The target is an ArsR family transcriptional regulator from Halobacteria.

Target sequence: MAGPHTSRLTETFDLLSHPYRRYVLYYLTRESEAVGIDTLAAVIANWDGDGTKTPPGSGRRDVETALRHTHLPKLADAGIVLFGTNADAIEFRATDRFDRILEETARLDGYMQTAPSE

Starting antibody Fv (heavy and light chains, each numbered sequentially): VH: QITLKESGPTLVKPTQTLTLTCSFSGFSLSSSRVGVGWIRQPPGKALEWLALIFAKGTKSHTTSLKTRLTISKDTSKNQVVLTMTNMDPVDTATYYCARLFRSETFRSRHFDIWGQGTTVTVSS VL: ELVLTQPPSVSAAPGQKVTISCSGSSSDAERAKISWYQQLPGTAPKLLIYDNDKRASGIPDRFSGSKSGTSATLGITGLQTGDEADYYCGTYIRVDRAVVFGGGTELTVL

Backbone model:
């Protein structure tokens, strides 16, 4: 049976193994306010860096379905995000413990510091 | 050019409510990149953060004064308003508003532009 | 709760170098991004350094910042009498949407 440190590391890698979950986290760590699922789906569907993209043939609707039914529940079960009183609003609830690994994975994914159109 | 300016009463009696307005220009509170905060400084003492407000209306307040503070905005007027109830002589301070700006780094924000401050005295 | 501790005062002669420390009270400070503010007598604070080591626009390169672990440092070289001011470190805590300042350091140029 693996010790507590090995189990936490394995859980972390599992959470970060899917590009949709990584991109959700990259987007949410820059935000100070709750974010809608439709916004997250649009961002992921339109992402144009060198990192992994949605599977061939996937669109914004497919991304939103995957976020709603698979990826956001997995992040919520891990205590990383919280659905607000409106089920479509997402808040990042993770402490700073992921900061270093997220910065490195963002670099490896090619998630560059691009100024959003604002 | 980005500017912020505090306005409101300079003298308030104990138990009264203080209302301060931050009027700003050169940016709008319409983007996830910016917020507006209030900070105070009693004479000869350190800076103390009071409250923040963001574009969609999300707010935060320093824990010790949360029940006494209200922060609100009027985006069309480029104004943020701070209300502080039950004023006491220990609340005598210079009150600043400042823009909270998101840098390129994850989770990093800082006060990049400050108003000149307004001094509020709480006295009988 | 994160507390940032600064020495109450430092001093140095014109032309010399001075450093001002900012020590975090917990391991959470290890990942904090520290900003530094200068407050000249009778004026509002002004941003000097953000993200630990990046100078704000218009700040001369004799002002520098660094961070190691839970402690950050503001360095000022070529000290001038116009540098006499109070200096504050600060950080934004995203999970609480809170800002924490250090207690401030009074720099005297002798």
């Amino acid at each position: 049976m693996a010790g507590p440190h090995t189990s936490r590391l394995t859980e972390t890698f599992d959470l970060l193994s899917h590009p949709y979950r990584r991109y959700v986290l990259y987007y949410l760590t820059r935000e100070s306010e709750a974010v809608g699922i439709d916004t997250l789906a649009a961002v992921i569907a339109n992402w144009d860096g060198d990192g992994t993209k949605t599977p061939p043939g996937s669109g914004r609707r497919d991304v939103e379905t995957a976020l709603r039914h698979t990826h956001l529940p997995k992040l919520a079960d891990a205590g990383i995000v919280l659905f607000g009183t409106n089920a479509d609003a997402i808040e990042f609830r993770a402490t700073d413990r992921f900061d270093r690994i997220l910065e490195e994975t963002a670099r490896l994914d090619g998630y560059m510091q691009t100024a959003p159109s604002e | 050019q980005i500017t912020l300016k505090e306005s409101g009463p300079t003298l308030v009696k104990p138990t009264q409510t203080l209302t301060l307005t931050c009027s700003f220009s050169g940016f709008s509170l319409s983007s996830s990149r910016v917020g507006v905060g209030w900070i105070r400084q009693p004479p000869g003492k350190a800076l103390e953060w009071l409250a923040l407000i963001f574009a969609k209306g999300t707010k935060s307040h320093t824990t010790s004064l949360k029940t006494r503070l209200t922060i609100s905005k009027d985006t069309s007027k480029n104004q943020v308003v701070l209300t502080m109830t039950n004023m006491d002589p220990v609340d005598t301070a210079t009150y600043y508003c400042a823009r909270l700006f998101r840098s390129e780094t994850f989770r990093s924000r800082h006060f990049d532009i400050w108003g000149q401050g307004t001094t509020v005295t709480v006295s009988s | 709760e994160l507390v940032l501790t600064q020495p109450p005062s430092v001093s140095a002669a014109p032309g010399q170098k001075v450093t001002i420390s900012c020590s975090g009270s917990s391991s959470d400070a290890e990942r904090a991004k520290i900003s530094w503010y200068q407050q000249l007598p009778g004026t509002a604070p002004k941003l000097l350094i953000y993200d630990n080591d990046k100078r704000a626009s218009g700040i001369p390169d004799r002002f520098s910042g660094s961070k190691s672990g839970t402690s950050a440092t503001l360095g000022i070289t070529g000290l001038q009498t116009g540098d006499e001011a109070d200096y504050y470190c600060g950080t934004y805590i995203r999970v609480d949407r809170a800002v924490v300042f250090g207690g401030g350091t009074e720099l005297t140029v002798l």

However plausible, all structures and binding effects here are computed, not measured.

The first candidate is heavy p.Phe54His + heavy p.Glu104Leu + light p.Lys33Tyr. In the starting design, heavy Phe54 rests against target Ser32 and Glu33, the heavy Glu104 backbone hydrogen-bonds to target Arg30, and light Lys33 grazes target Glu103. The mutations are predicted to make the antibody bind far worse. No reliable pose emerges, so lost aromatic packing is only one possible cause.

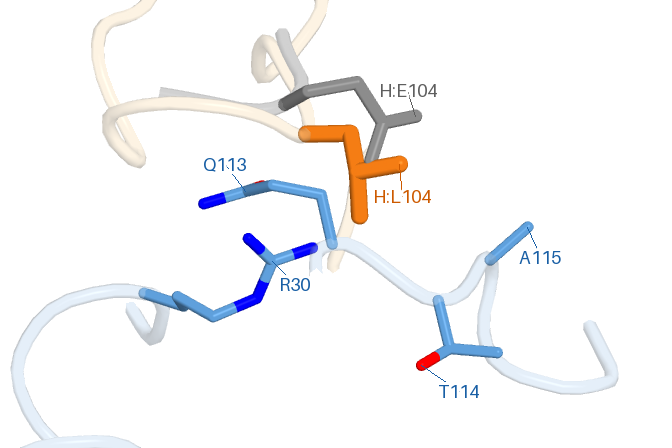
Heavy p.Glu104Leu is overlaid on the earlier pose, with the old side chain gray, the new one orange and target residues, including Arg30 and Gln113, blue. Only one of the repeated predictions is pictured each time, with dashes for its possible hydrogen bonds; only those that persist from model to model count as bonds in the text.

The starting design next receives heavy p.Ser32Asn + heavy p.Gly57Asp + light p.Glu30Pro. Heavy Ser32 hydrogen-bonds to target Glu118, the heavy Gly57 backbone does so to target Glu33, and light Glu30 pairs with target Arg100. This variant is expected to bind much less strongly. Its placement is uncertain, but an aspartate beside target Glu33 could be repelled, and proline cannot form a salt bridge.

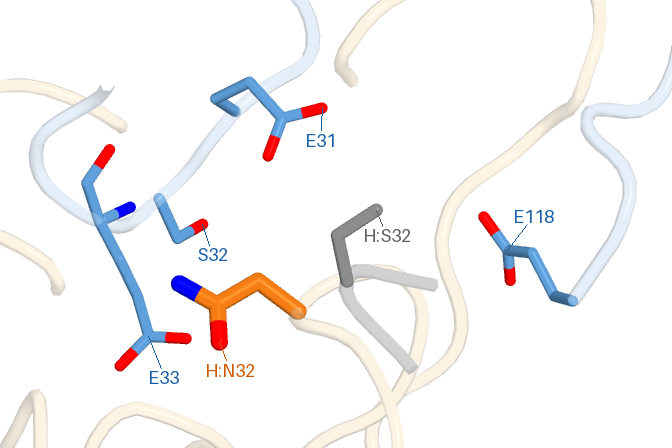
Heavy p.Ser32Asn is overlaid on the earlier pose near target Glu31 and Glu118.

In heavy p.Lys56Tyr + light p.Asp28Arg, the outgoing CDR-H2 lysine lies against target Glu33, bonds to it through its own backbone and reaches the target Ala34 backbone. The aspartate only brushes target Asp96. The computed verdict is strongly destabilizing for binding. No dependable complex results; disturbing the well-connected lysine is a plausible cause, though it is not tested alone.

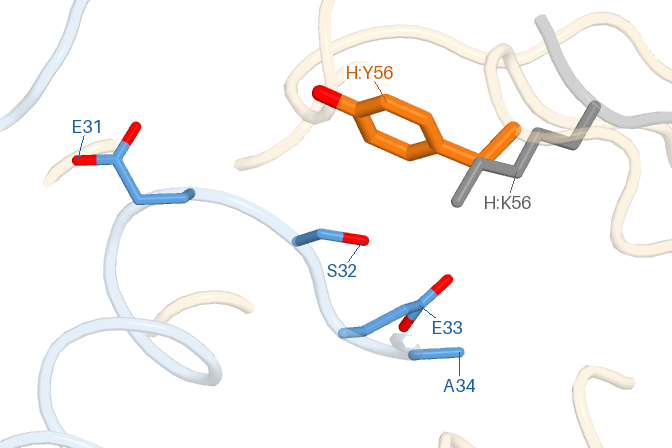
Heavy p.Lys56Tyr is shown with target Glu33 and Ala34.

Heavy p.Phe106Ser + light p.Arg31Lys replaces a CDR-H3 ring nestled among the target's helical residues Tyr26, Leu102, Glu103 and Ala106, and a CDR-L1 arginine beside target Asp99 and Arg100. The pair is expected to make binding much worse. The antibody finds no convincing position. Since lysine keeps the charge, the likelier cause is that small, polar serine cannot fill the ring's place.

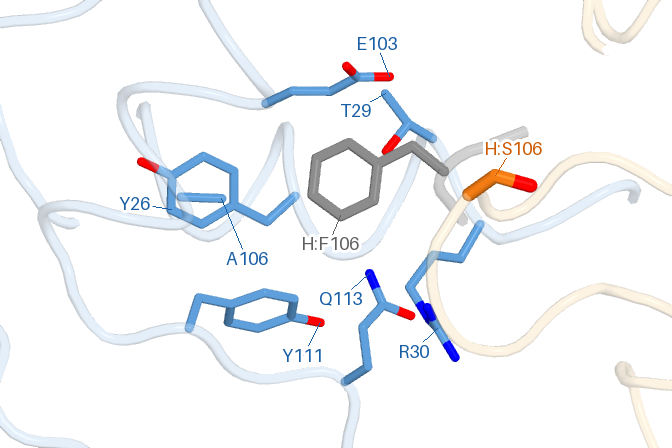
Heavy p.Phe106Ser is overlaid on the earlier pose near target Tyr26, Glu103 and Ala106.

Heavy p.Ser32Ala + p.Phe54Ala + p.Arg107Thr spans all three heavy CDRs. The serine bonds to target Glu118, the phenylalanine covers target Ser32 and Glu33, and the arginine touches target Thr29 and forms a salt bridge with Asp99. The variant is predicted to bind far more weakly. Its contacts cannot be assigned, but trimming three contacting side chains may remove too much at once.

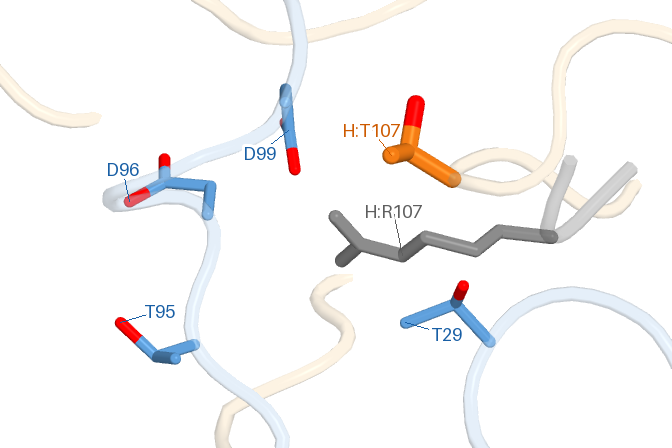
Heavy p.Arg107Thr is shown with target Thr29 and Asp99.

Light p.Arg31Tyr, also made on the starting design, replaces an arginine that leans on target Asp99 close to the like-charged target Arg100. The predicted verdict is stabilizing for binding. The tyrosine lies against target Arg97 and Arg100, probably relieving repulsion while offering a ring for their long side chains to rest on. This candidate becomes the current lead.

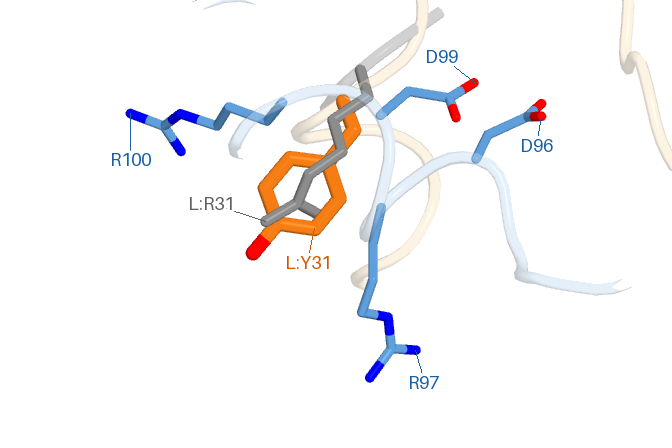
Light p.Arg31Tyr is shown with target Arg97, Asp99 and Arg100.

Heavy p.Glu104Lys + p.Thr105Gln alters CDR-H3 in the current lead, where the glutamate skims target Met112 and the threonine has no lasting contact. The mutations make the modelled antibody bind far worse. No trustworthy pose remains, and the sparse original contacts do not explain the loss.

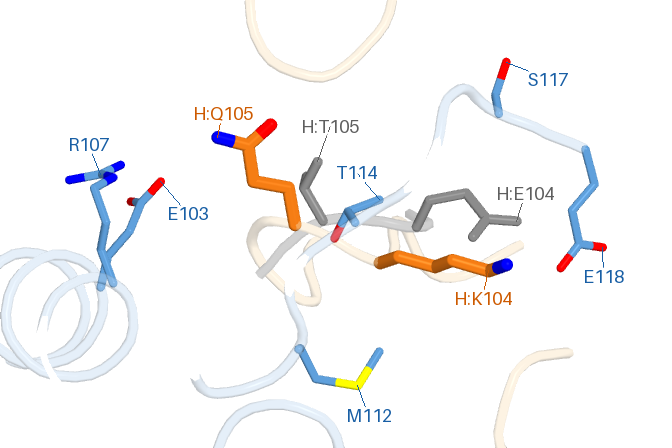
Heavy p.Glu104Lys + p.Thr105Gln is overlaid on the earlier pose near target Arg107 and Met112.

Heavy p.Glu104Trp + heavy p.Phe106Tyr + light p.Tyr31Glu changes the same glutamate, the phenylalanine seated against the target helices, and the tyrosine beside target Arg97 and Arg100. This variant is expected to bind much less strongly. Its geometry is unresolved; extra bulk in CDR-H3, a hydroxyl in a largely nonpolar site or loss of the light-chain ring could each contribute.

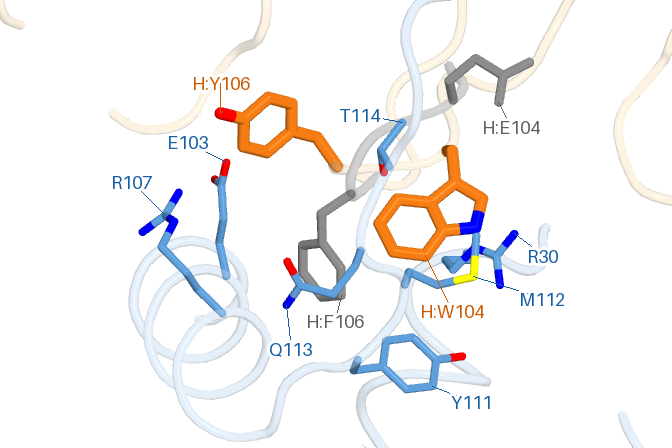
Heavy p.Glu104Trp + p.Phe106Tyr is overlaid on the earlier pose near target Arg30, Glu103 and Met112.

Heavy p.Arg33Tyr + p.Arg102Asn exchanges two arginines. The first just reaches target Glu118. The second forms a salt bridge with target Glu31 and, despite the shared charge, lies against target Arg30 and bonds to its backbone. The computed verdict is stabilizing for binding.

Heavy Tyr33 now meets target Arg30, Ala115 and Pro116, and the backbones of heavy Asn102 and Ser103 bond to target Arg30. Added packing and less positive charge there may outweigh the lost salt bridges, including that of light Glu30 with target Arg100. Neither mutation is tested alone, and both join the current lead.

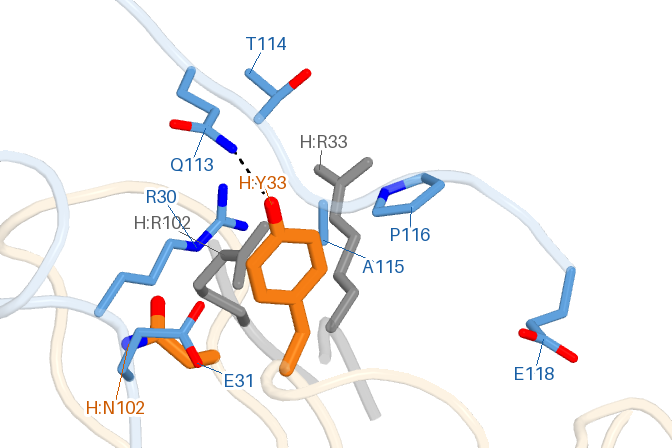
Heavy p.Arg33Tyr + p.Arg102Asn is shown with target Arg30, Glu31, Ala115 and Pro116.

In heavy p.Glu104Thr + p.Thr105Ile + p.Arg109Leu, the old glutamate makes only glancing contacts, the threonine touches target Tyr111, and the arginine hydrogen-bonds to target Ser32 and the Arg30 backbone. The set is predicted to make binding worse. Heavy Ile105 spreads over target Arg30, Tyr111 and Gln113, but heavy Thr104 holds nothing and Leu109 hardly reaches the target. Heavy Asn102 and Ser103 also release target Arg30, suggesting that the extra packing cannot replace the hydrogen bonds.

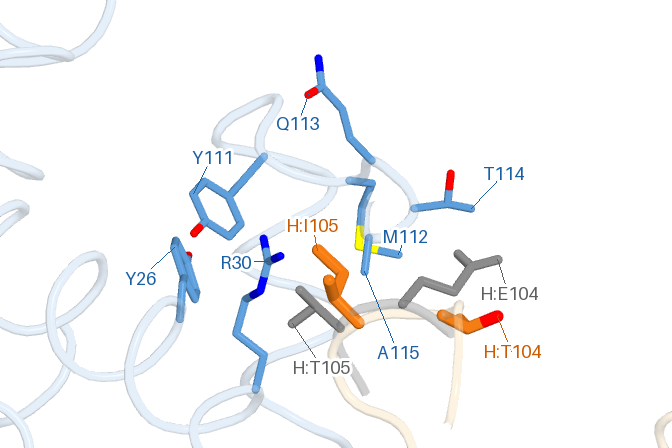
Heavy p.Glu104Thr + p.Thr105Ile is shown with target Arg30, Tyr111 and Gln113.

Heavy p.Thr58His + light p.Lys33Asn replaces a threonine hydrogen-bonded to target Glu33 and a lysine that, in the current lead, pairs with target Asp99. The variant is expected to bind far less strongly. Histidine keeps the threonine's contacts, while asparagine bonds to target Asp96 instead. The missing salt bridge may matter, as may lost bonds from CDR-H3 to target Arg30 and from light Arg94 to target Thr95.

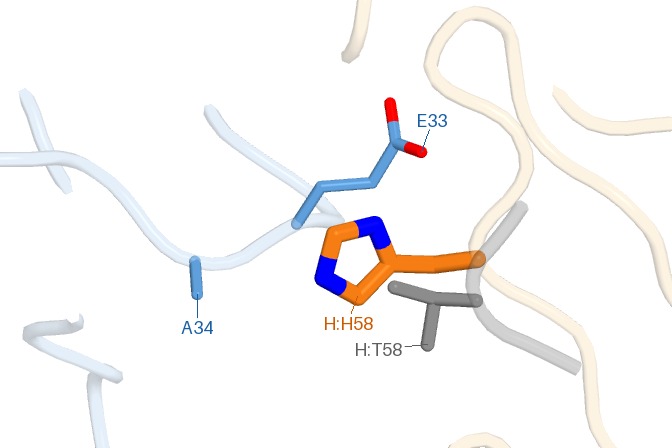
Heavy p.Thr58His is shown with target Glu33 and Ala34.

Heavy p.Ser28Ala + p.Asn102Val + p.Phe106Tyr changes a serine at the edge of target Glu118, the asparagine against target Arg30, and the ring lodged by target Thr29, Leu102 and Ala106. The predicted verdict is destabilizing for binding. Alanine and valine make no stable contact, and the tyrosine sits by target Arg30 and Ala115 instead. Its hydroxyl may suit the original site poorly, although the other mutations could also drive the shift.

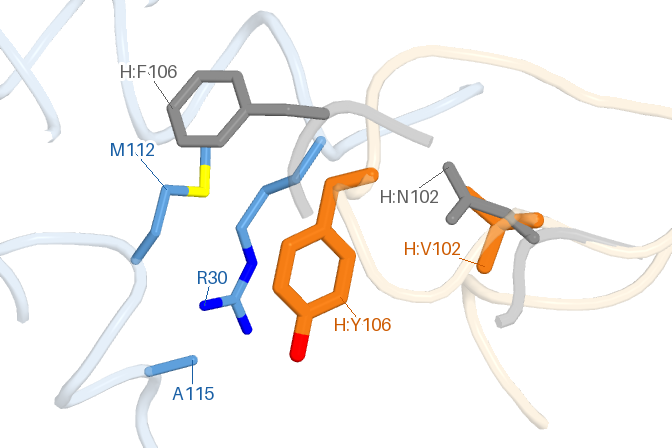
Heavy p.Asn102Val + p.Phe106Tyr is shown near target Arg30 and Ala115, with the earlier antibody overlaid on the new pose.

Heavy p.Phe27Arg + p.Asn102Glu replaces a phenylalanine that grazes target Glu118 and, again, the asparagine against target Arg30. The pair is expected to make the antibody bind much worse. Heavy Glu102 gains a salt bridge with target Arg30, while heavy Arg27 finds no steady partner. Heavy Ser32, heavy Ser103 and light Arg94 all lose contacts, perhaps because the loops shift, but the size of the drop is not clearly explained.

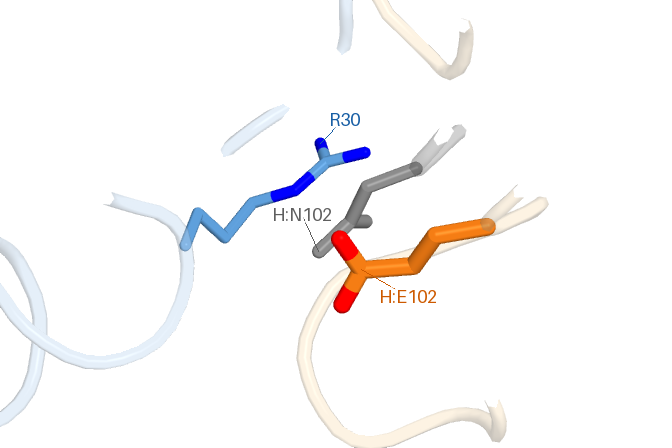
Heavy p.Asn102Glu is shown with target Arg30.

In heavy p.Lys56Arg + p.Thr105Trp + p.Arg107Ile, the old lysine holds target Glu33 and Ala34, the threonine touches target Tyr111, and the arginine pairs with target Glu103 near the target's own Arg107. This variant is predicted to bind less strongly. Heavy Arg56 adds a salt bridge to target Glu31, the tryptophan covers target Arg30, Ala106 and Tyr111, and the isoleucine meets target Thr29 and Asp99. These gains apparently fail to offset losing the target Glu103 pairing and the CDR-H3 backbone bonds to target Arg30.

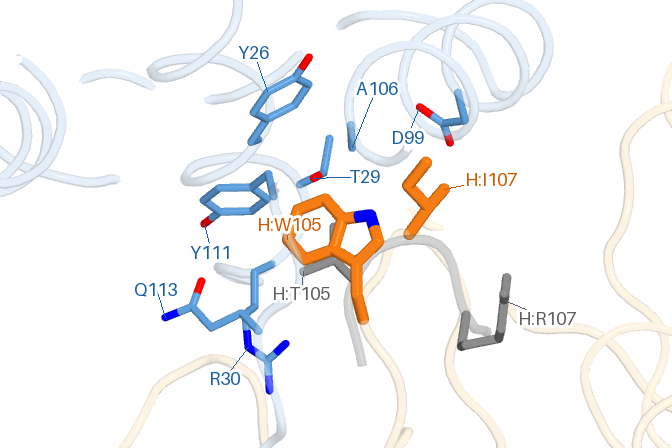
Heavy p.Thr105Trp + p.Arg107Ile is shown with target Thr29, Arg30, Asp99 and Tyr111.

Heavy p.Asn102Arg + heavy p.Arg107Gly + light p.Lys33Arg changes the asparagine at target Arg30, the arginine paired with target Glu103 and the lysine paired with target Asp99. The computed verdict is stabilizing for binding.

Heavy Arg102 regains its salt bridge with target Glu31, and heavy Gly107 bonds backbone to backbone with target Thr29. Light Arg33 takes over the pairing with target Glu103, despite lying against target Arg100. Heavy Phe106 extends to target Arg30 and Tyr111, while heavy Tyr33 and Ser103 let go of that arginine. Glycine may let the loop settle closer and ease repulsion from target Arg107, but the contributions cannot be separated. All three mutations carry forward.

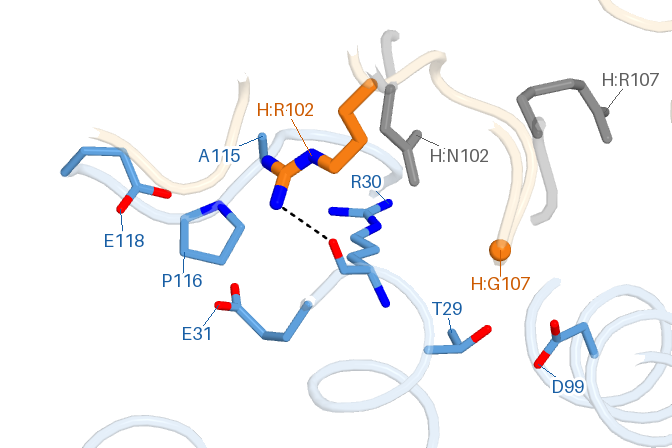
Heavy p.Asn102Arg + p.Arg107Gly is shown with target Thr29, Arg30 and Glu31.

This candidate is the best overall and is predicted to bind far better than the start. It carries heavy p.Arg33Tyr + p.Arg107Gly and light p.Arg31Tyr + p.Lys33Arg, with heavy position 102 back at arginine.

Final sequence: VH: QITLKESGPTLVKPTQTLTLTCSFSGFSLSSSYVGVGWIRQPPGKALEWLALIFAKGTKSHTTSLKTRLTISKDTSKNQVVLTMTNMDPVDTATYYCARLFRSETFGSRHFDIWGQGTTVTVSS VL: ELVLTQPPSVSAAPGQKVTISCSGSSSDAEYARISWYQQLPGTAPKLLIYDNDKRASGIPDRFSGSKSGTSATLGITGLQTGDEADYYCGTYIRVDRAVVFGGGTELTVL

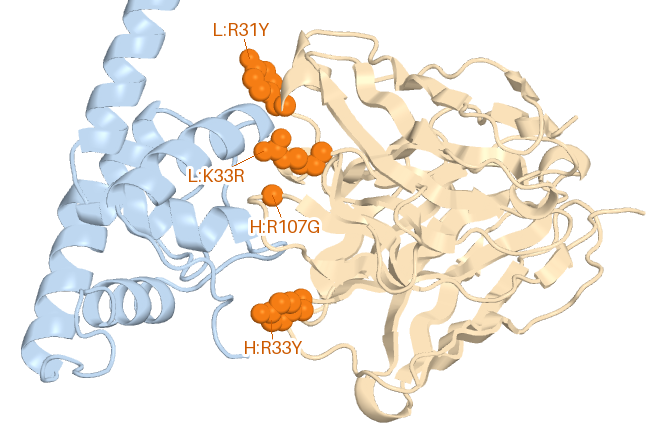
The final complex shows the target in pale blue and the antibody in pale orange, with side chains that differ from the start as orange spheres.

Against this target, the predictions favor phenylalanine at heavy 106, seated among target Tyr26, Leu102 and Ala106, and tyrosine at light 31 against target Arg97 and Arg100. The latter is the only gain traced to a single mutation. In combination, they also favor tyrosine at heavy 33, glycine at heavy 107 and arginine at light 33. Heavy 102 accommodates arginine or asparagine.

Polar contacts surround these positions. Heavy residues 54 to 58 cradle target Glu33, largely through backbone hydrogen bonds, and heavy Arg109 holds the target Arg30 backbone. Light Arg94 and Arg97 pair with target Asp99 and Glu91, respectively, while light Val95 lies along target residues 93 to 95.

With the caution that every losing candidate combines mutations, the predictions argue against replacing heavy Phe106, even with tyrosine, altering the CDR-H2 cradle, or changing heavy Glu104 despite its sparse contacts. They also disfavor trading the hydrogen bonds of CDR-H3 for hydrophobic bulk.